User: The target is the aliphatic amidase regulator from Pseudomonas aeruginosa.

Target sequence: MSANSLLGSLRELQVLVLNPPGEVSDALVLQLIRIGCSVRQCWPPPESFDVPVDVVFTSIFQNRHHDEIAALLAAGTPRTTLVALVEYESPAVLSQIIELECHGVITQPLDAHRVLPVLVSARRISEEMAKLKQKTEQLQERIAGQARINQAKALLMQRHGWDEREAHQYLSREAMKRREPILKIAQELLGNEPSA

Starting minibinder: MRLIVYVDGREVEMDSDQPEGEQADFTLIPFIDPDGNLPVKARLKNGTDIFKQAQLKSEDEAVVSLRVS

Modelled complex:
């Protein structure tokens, strides 16, 4: 990715500054709009995003709003990037940064020179983590799907006295006949049995 | 200086020297910057503020596109 392509992608970002109004929020908003982002500022944390948000900047306050912020982020997409603003590095604050899975951290007082590099690096890390999560979920679905097919084969072997090849051929023929994946045939077969 | 604001793709003209313009679902509040960079603020009815920097197109004209919805 070239630097010009990167800068163009920054102009497309929808950014949320989830922070109380004040000097920190104003300074951050100014830096983000100078970078070219579209910036929303709101406080306190809403229950949900009213529009898709690519990046959230939020202050981490010990023992305040943590559950609301976590709930909001859980309602968002896995690709949403989170950057924490931190006044002190107490153990409680560091634990919240880890628990929220922040992709970047900016210490206060806000250094304007830190905003762009942190945004770029946090965005890249967040995107790679989202890709890995997607791949992991796809693999888990494939493993679970194969386990369901194997369970259906075992059921057919028990019911009909078939060997594995015969059970597989039955599922394959039914899948072809109905133009559906073998997994769907297996799931229907297992769902029609009394729970084991 | 003329500031042209697009909101959700439709043009909303405002004078950068005036305080605020009110629309059905938002209020536009331009910030005046003598260096020709104009941050624009839209305050939504729900209290959310939206900010973006206008881009100069000429010596007398700046343009910004906002997404409100």
């Amino acid at each position: 990715m070239s630097a010009n392509s990167l800068l163009g992608s920054l102009r497309e970002l929808q950014v949320l500054v989830l922070n109380p109004p004040g000097e920190v929020s104003d300074a951050l908003v100014l830096q983000l709009i100078r970078i070219g982002c579209s910036v929303r500022q709101c406080w306190p944390p809403p229950e949900s995003f009213d529009v898709p948000v690519d990046v959230v900047f939020t202050s981490i306050f010990q023992n305040r709003h943590h559950d609301e912020i976590a709930a909001l982020l859980a309602a968002g997409t896995p690709r949403t990037t989170l950057v924490a603003l931190v006044e002190y590095e107490s153990p409680a604050v560091l634990s919240q940064i880890i628990e929220l899975e922040c992709h970047g951290v900016i210490t206060q007082p806000l250094d304007a020179h830190r905003v762009l590099p942190v945004l770029v690096s946090a965005r890249r890390i967040s995107e790679e983590m989202a890709k890995l999560k997607q791949k992991t979920e796809q693999l888990q679905e494939r493993i679970a799907g194969q386990a369901r097919i194997n369970q259906a084969k075992a059921l057919l072997m028990q019911r009909h006295g078939w060997d594995e090849r015969e059970a597989h051929q039955y599922l394959s023929r039914e899948a072809m006949k109905r133009r559906e994946p073998i997994l769907k045939i297996a799931q229907e077969l297992l769902g029609n049995e009394p729970s084991a | 200086m003329r500031l042209i604001v697009y909101v959700d793709g439709r043009e909303v003209e405002m004078d950068s020297d005036q305080p605020e313009g009110e629309q059905a679902d938002f209020t536009l509040i331009p910030f005046i910057d003598p260096d020709g960079n104009l941050p624009v603020k839209a305050r939504l009815k729900n209290g959310t503020d939206i900010f973006k920097q206008a881009q100069l197109k000429s010596e007398d004209e700046a343009v910004v596109s906002l997404r409100v919805s």

Reply: All structures and binding effects here, however plausible, are computed rather than measured.

User: What does Q53R+E59A+V68A do in the first round?

Reply: It is predicted to be deleterious, so the start remains the working design. Binder Q53 rests against target I33, whereas R53 hydrogen-bonds to the target's R34 backbone and approaches the like-charged R11. Binder A68 gains a backbone hydrogen bond to target R40, and position 59 makes no lasting contact. No single edit can be blamed.

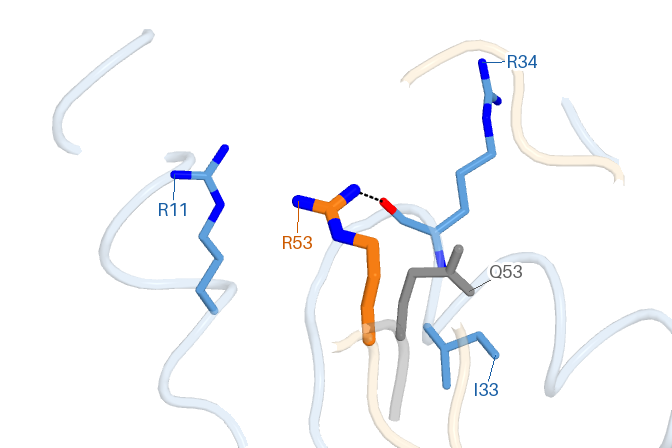
Q53R near target R11, I33 and R34, with the old side chain gray, the new orange and target residues blue. These views use one predicted model apiece and draw its polar contacts as dashes; the text follows the consensus of the predictions, so the two can differ.

User: What about G21A+I50V+F51T+V68A?

Reply: The modelled interface deteriorates sharply, leaving no reliable binding pose. Binder F51 touched target V29 and paired backbones with target V39, while binder I50 lay against target R40. Losing the aromatic ring is a plausible cause, though not an isolated one.

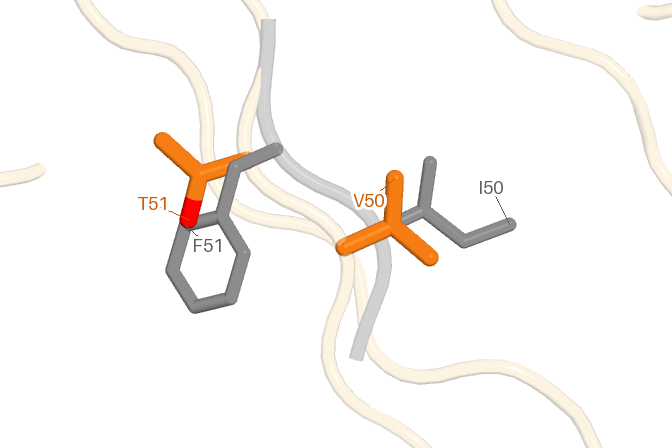
F51T and I50V, with the old binder overlaid on the new pose.

User: And D49K+I50V+F51S?

Reply: Predicted affinity is far lower, and the binder's placement becomes uncertain. All three edits sit on the binder strand that pairs with target V39 and Q41. Again a small polar residue replaces F51, suggesting that this position needs hydrophobic bulk.

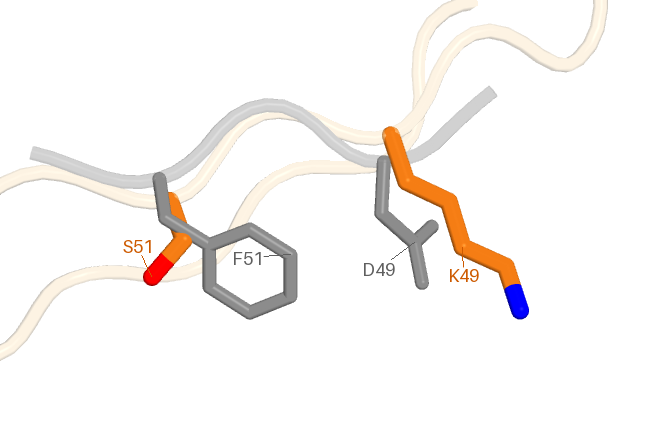
F51S and D49K, with the old binder superimposed on the new pose.

User: How does P39V+I50V+F51Y+Q53M fare?

Reply: The modelled interface improves, and this becomes the working design. Binder V39 settles against target I33, which proline only grazed. Binder Y51 keeps the backbone pairing and extends its packing from target V29 to I33 and V39. Binder M53 reaches target R34 as well as I33, and binder V50 still meets target R40. Elsewhere, binder P34 gains target L30, and binder K52 bonds to the target's R11 and G36 backbones. Fuller coverage of the hydrophobic helix face probably helps.

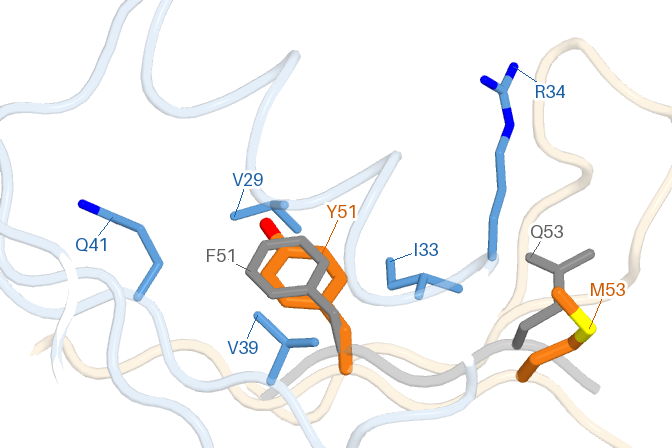
F51Y and Q53M with target V29, I33, R34, V39 and Q41.

User: What follows from E20Y+D49K+S65A?

Reply: This is expected to be a stronger binder, and the edits are carried forward. Binder K49 pairs backbones with target Q41 as aspartate did, while positions 20 and 65 make no stable contact. Binder T48 gains target C42 and binder Y51 hydrogen-bonds to target Q41, though binder K52 loses its bond to target S38. The edited residues' own contacts do not explain the gain.

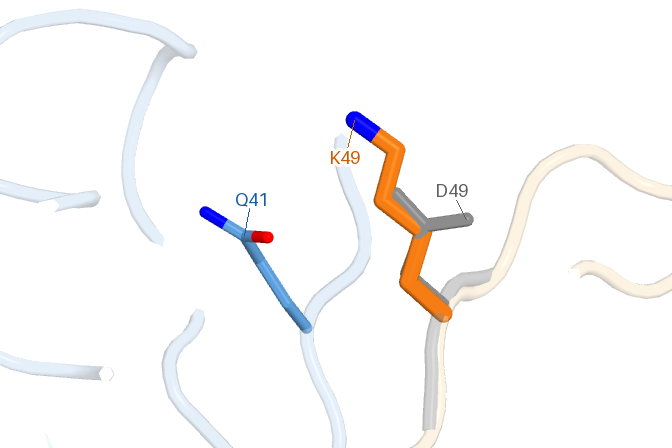
D49K beside target Q41.

User: What about D33W+D35Q+V39M+V50S?

Reply: It is predicted to be strongly deleterious, with no dependable pose. Binder D35 formed a salt bridge with target R34, which neutral glutamine cannot do. The binder valines against target I33 and R40 also go, and a bulky ring replaces binder D33, which skimmed target I33. Any of these could matter.

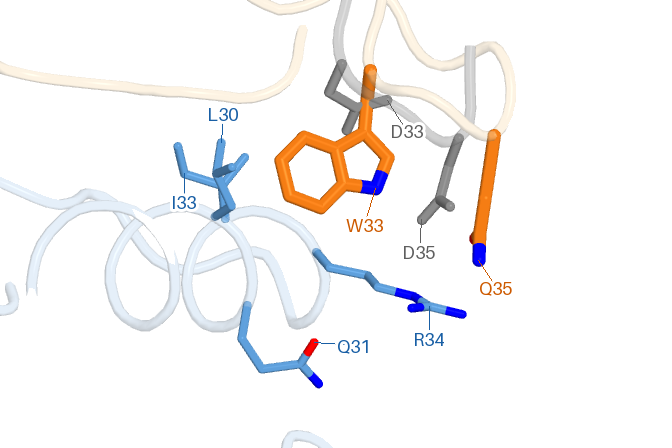
D33W and D35Q with target L30, Q31, I33 and R34.

User: And V39A+Y51F?

Reply: The pair is predicted to be roughly neutral and is not adopted. Binder A39 hardly reaches target I33. Binder F51 loses target I33 and the hydrogen bond to Q41, but keeps the backbone pairing and touches target V29 and V39. The tyrosine hydroxyl therefore seems dispensable.

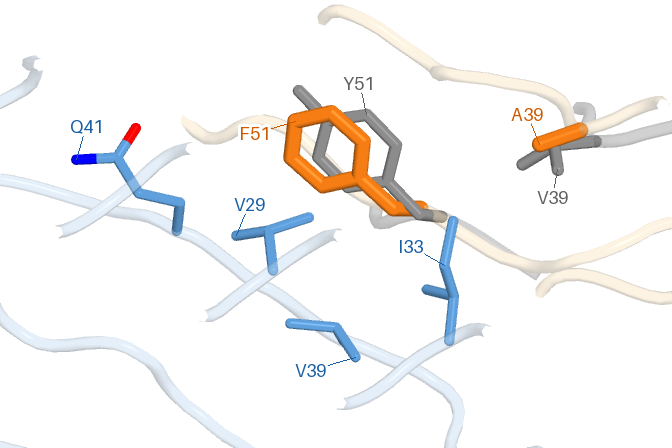
Y51F and V39A with target V29, I33, V39 and Q41.

User: What does K49D+V50I+V68A do?

Reply: Predicted affinity is much lower. The edited residues keep their contacts, including binder 49 with target Q41 and binder 50 with target R40. The losses lie elsewhere: binder T48 slips off target R40 and C42, and binder D35 stops packing against target R34.

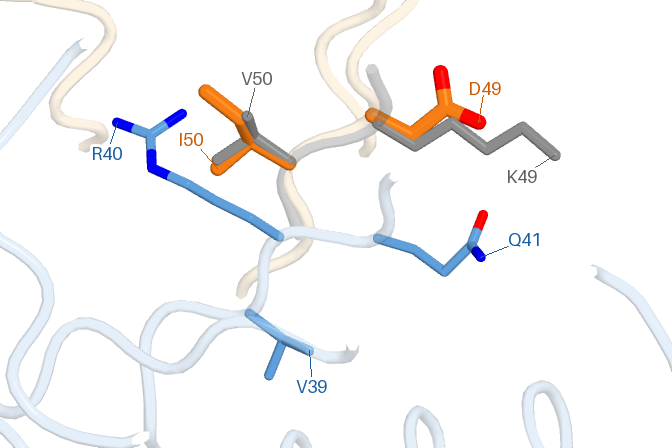
K49D and V50I with target V39, R40 and Q41.

User: And K49D+V50I alone?

Reply: This too is expected to be a much weaker binder, so the drop does not require V68A. Both residues hold their contacts, while binder Y51 loses its bond to target Q41 and binder M53 leaves target I33. Other contacts form, so the size of the loss is not readily explained.

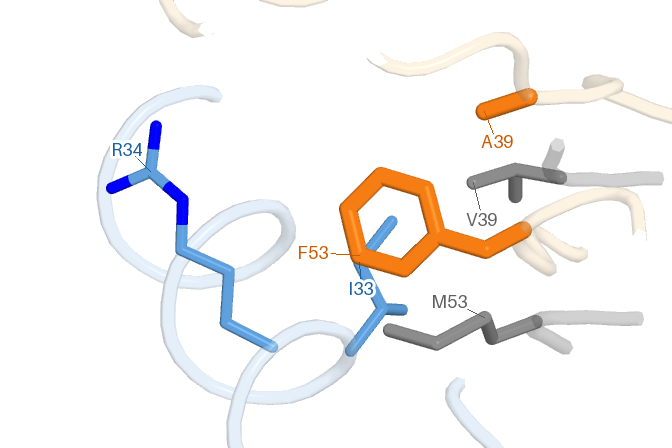
M53F and V39A with target I33 and R34.User: Between those two rounds comes V39A+V50Q+M53F. How does it fare?

Reply: The modelled interface deteriorates greatly, and no pose is trustworthy. The edits replace binder residues that covered target I33, R34 and R40. V39A was tolerated alongside Y51F, so suspicion falls on polar Q50 or rigid F53. The working design is unchanged by this round and by the K49D+V50I round that follows it.

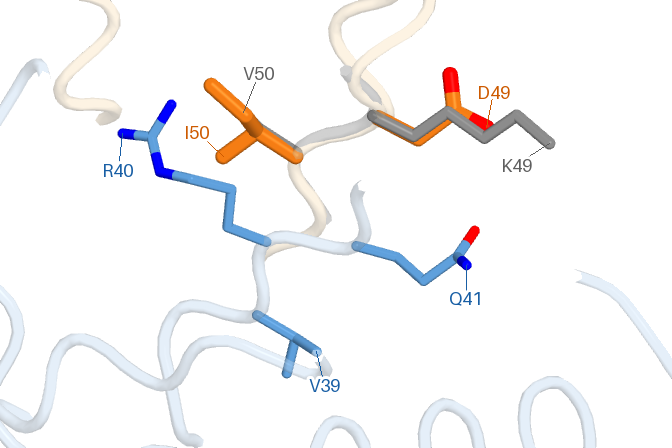
K49D and V50I beside target V39, R40 and Q41.

User: What happens with G21A+M53R?

Reply: Predicted affinity is slightly higher, and both edits join the working design. Binder 53 trades packing against target I33 and R34 for a hydrogen bond to the R34 backbone, despite the nearby positive charge of target R11. Binder Y51 regains target V39 and binder K52 its bond to target S38, while position 21 stays out of contact. Arginine at 53 was also in the first round's losing set, so any benefit may depend on context.

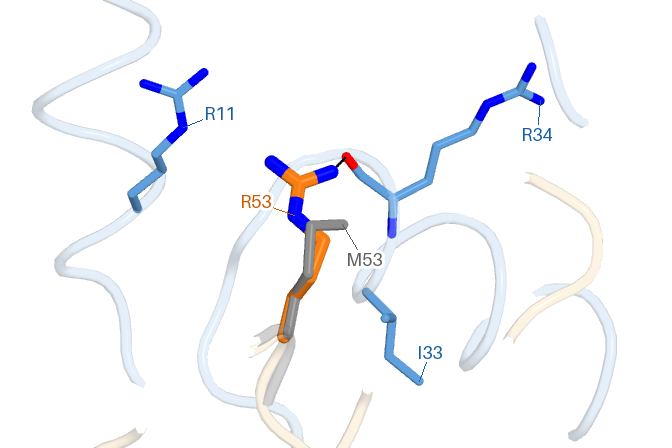
M53R with target R11, I33 and R34.

User: And N46R+T48K+R67L?

Reply: It is predicted to be highly deleterious, with no credible placement. Binder T48 lay against target R40 and C42, binder R67 made a backbone hydrogen bond to target R40 and covered target V51 and P52, and binder N46 only brushed target D50. Disturbing this end of the interface may be the cause.

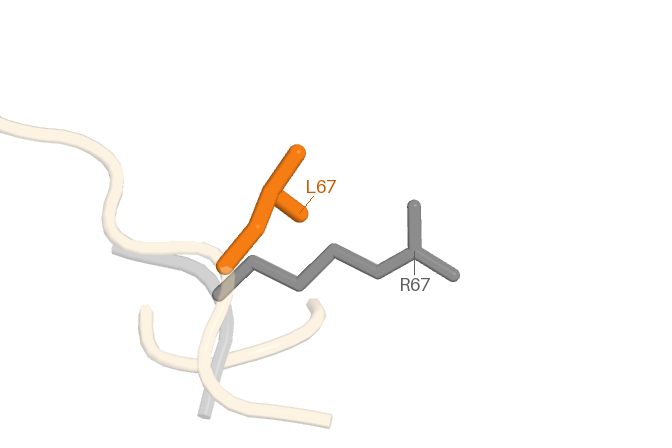
R67L, with the old binder overlaid on the new pose.

User: What about V50D+R67V?

Reply: A far weaker binder is expected. Binder D50 adds a salt bridge with target R40, but binder V67 scarcely reaches target R40 and V51, giving up arginine's hydrogen bond and packing. Binder K52 also loses its bonds to the target backbone. The new charge pair apparently cannot compensate.

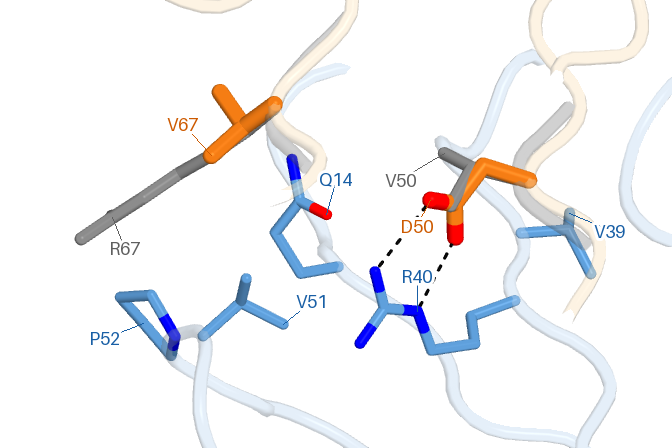
R67V and V50D with target Q14, V39, R40, V51 and P52.

User: How does Y51W+K52W do?

Reply: The modelled interface deteriorates severely, and the pose is unresolved. Binder Y51 fitted against target V29, I33 and V39, and binder K52 bonded to target R11, G36 and S38. Tryptophan may be too large for the first site and cannot reproduce lysine's bonding at the second.

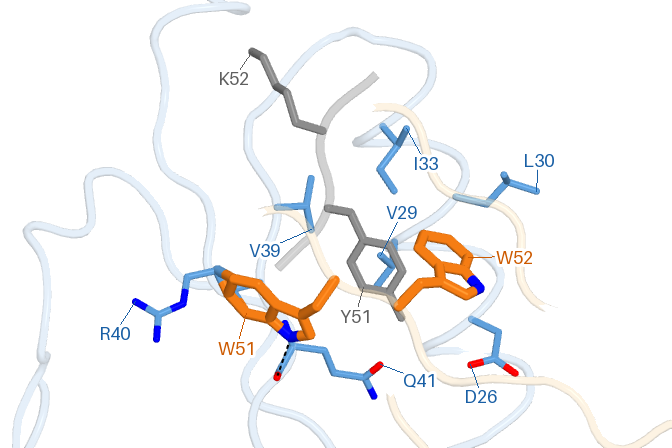
Y51W and K52W with target D26, V29, L30, I33, V39, R40 and Q41.

User: And D35E+T48N+V50A+R53V?

Reply: Predicted affinity is far lower, with no convincing pose. Binder D35 and R53 both held target R34, while binder T48 and V50 met target R40. Glutamate preserves the charge, but altering the partners of both target arginines at once may be too disruptive.

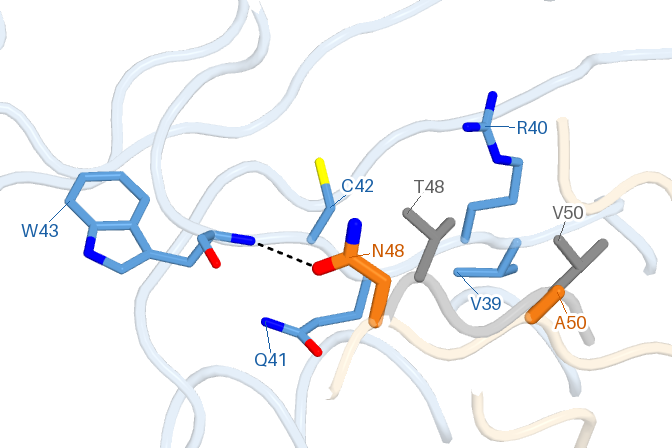
T48N and V50A with target V39, R40, Q41, C42 and W43.

User: What does N46D+R53M+Q55E do?

Reply: It is predicted to be deleterious. Binder D46 brings a negative charge close to target D50, which may repel it. Binder M53 swaps the backbone hydrogen bond for packing against target I33 and R34, and binder K52 loses its bond to target S38. Position 55 has no lasting contact.

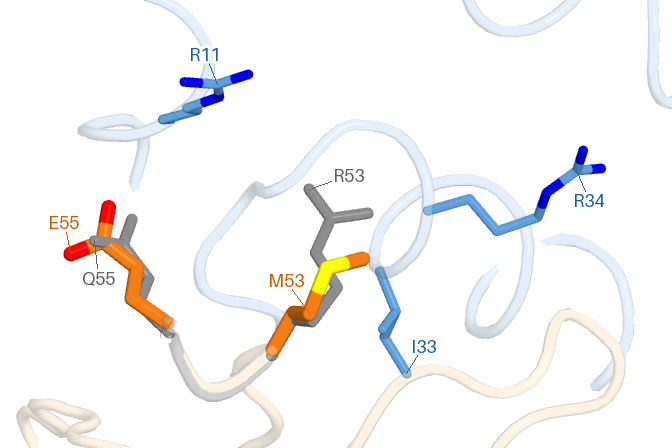
R53M and Q55E with target R11, I33 and R34.

User: And K49D+V50I+R53Q+K57R?

Reply: This is expected to be a much weaker binder. Binder 49 and 50 keep their contacts and 57 has none, but binder Q53 only grazes target I33 and R34. Binder Y51 loses its packing against target V39 and its bond to Q41. K49D+V50I may account for much of the drop, as it suffices for a large one by itself.

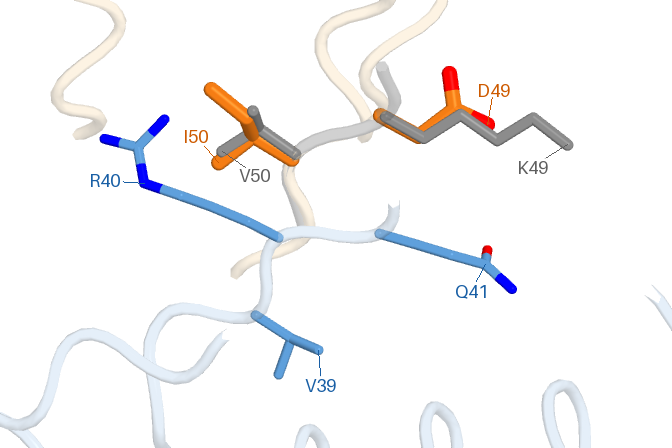
K49D and V50I near target V39, R40 and Q41.

User: Which design is best overall?

Reply: The working design, carrying E20Y+G21A+P39V+D49K+I50V+F51Y+Q53R+S65A. Its predicted affinity is far higher than the start's, and its interface is modelled with confidence.

Final sequence: MRLIVYVDGREVEMDSDQPYAEQADFTLIPFIDPDGNLVVKARLKNGTKVYKRAQLKSEDEAVVALRVS

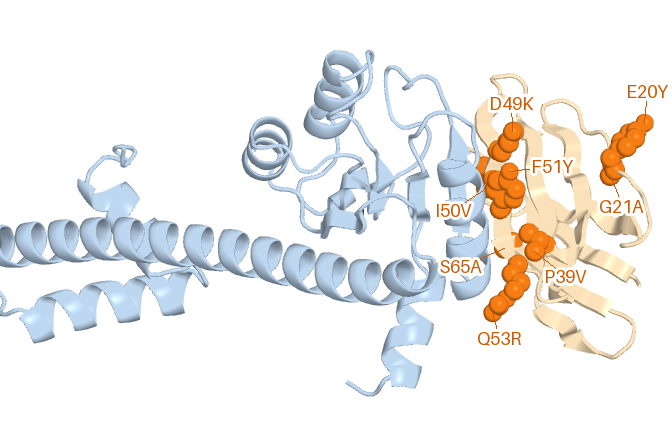
The final complex, with the target pale blue, the binder pale orange and side chains that differ from the start as orange spheres.

User: What does this target want from a binder?

Reply: The predictions favor a binder strand that pairs backbones with target V39 and Q41. On it, they favor T48 against target R40 and C42, K49 together with V50, tyrosine or phenylalanine at 51 against the hydrophobic patch around target V29, and K52 as a hydrogen-bond donor. Arginine or methionine suits binder 53. Around the strand, binder P34 and V39 cover target L30 and I33, acidic binder D35 pairs with target R34, and the long binder R67 lies against target V51 and P52.

They disfavor small polar residues at binder 51, tryptophans at 51 and 52 together, K49D+V50I, a shorter side chain at 67 and an acid near target D50. These warnings come from combined edits, so each residue's share remains an inference.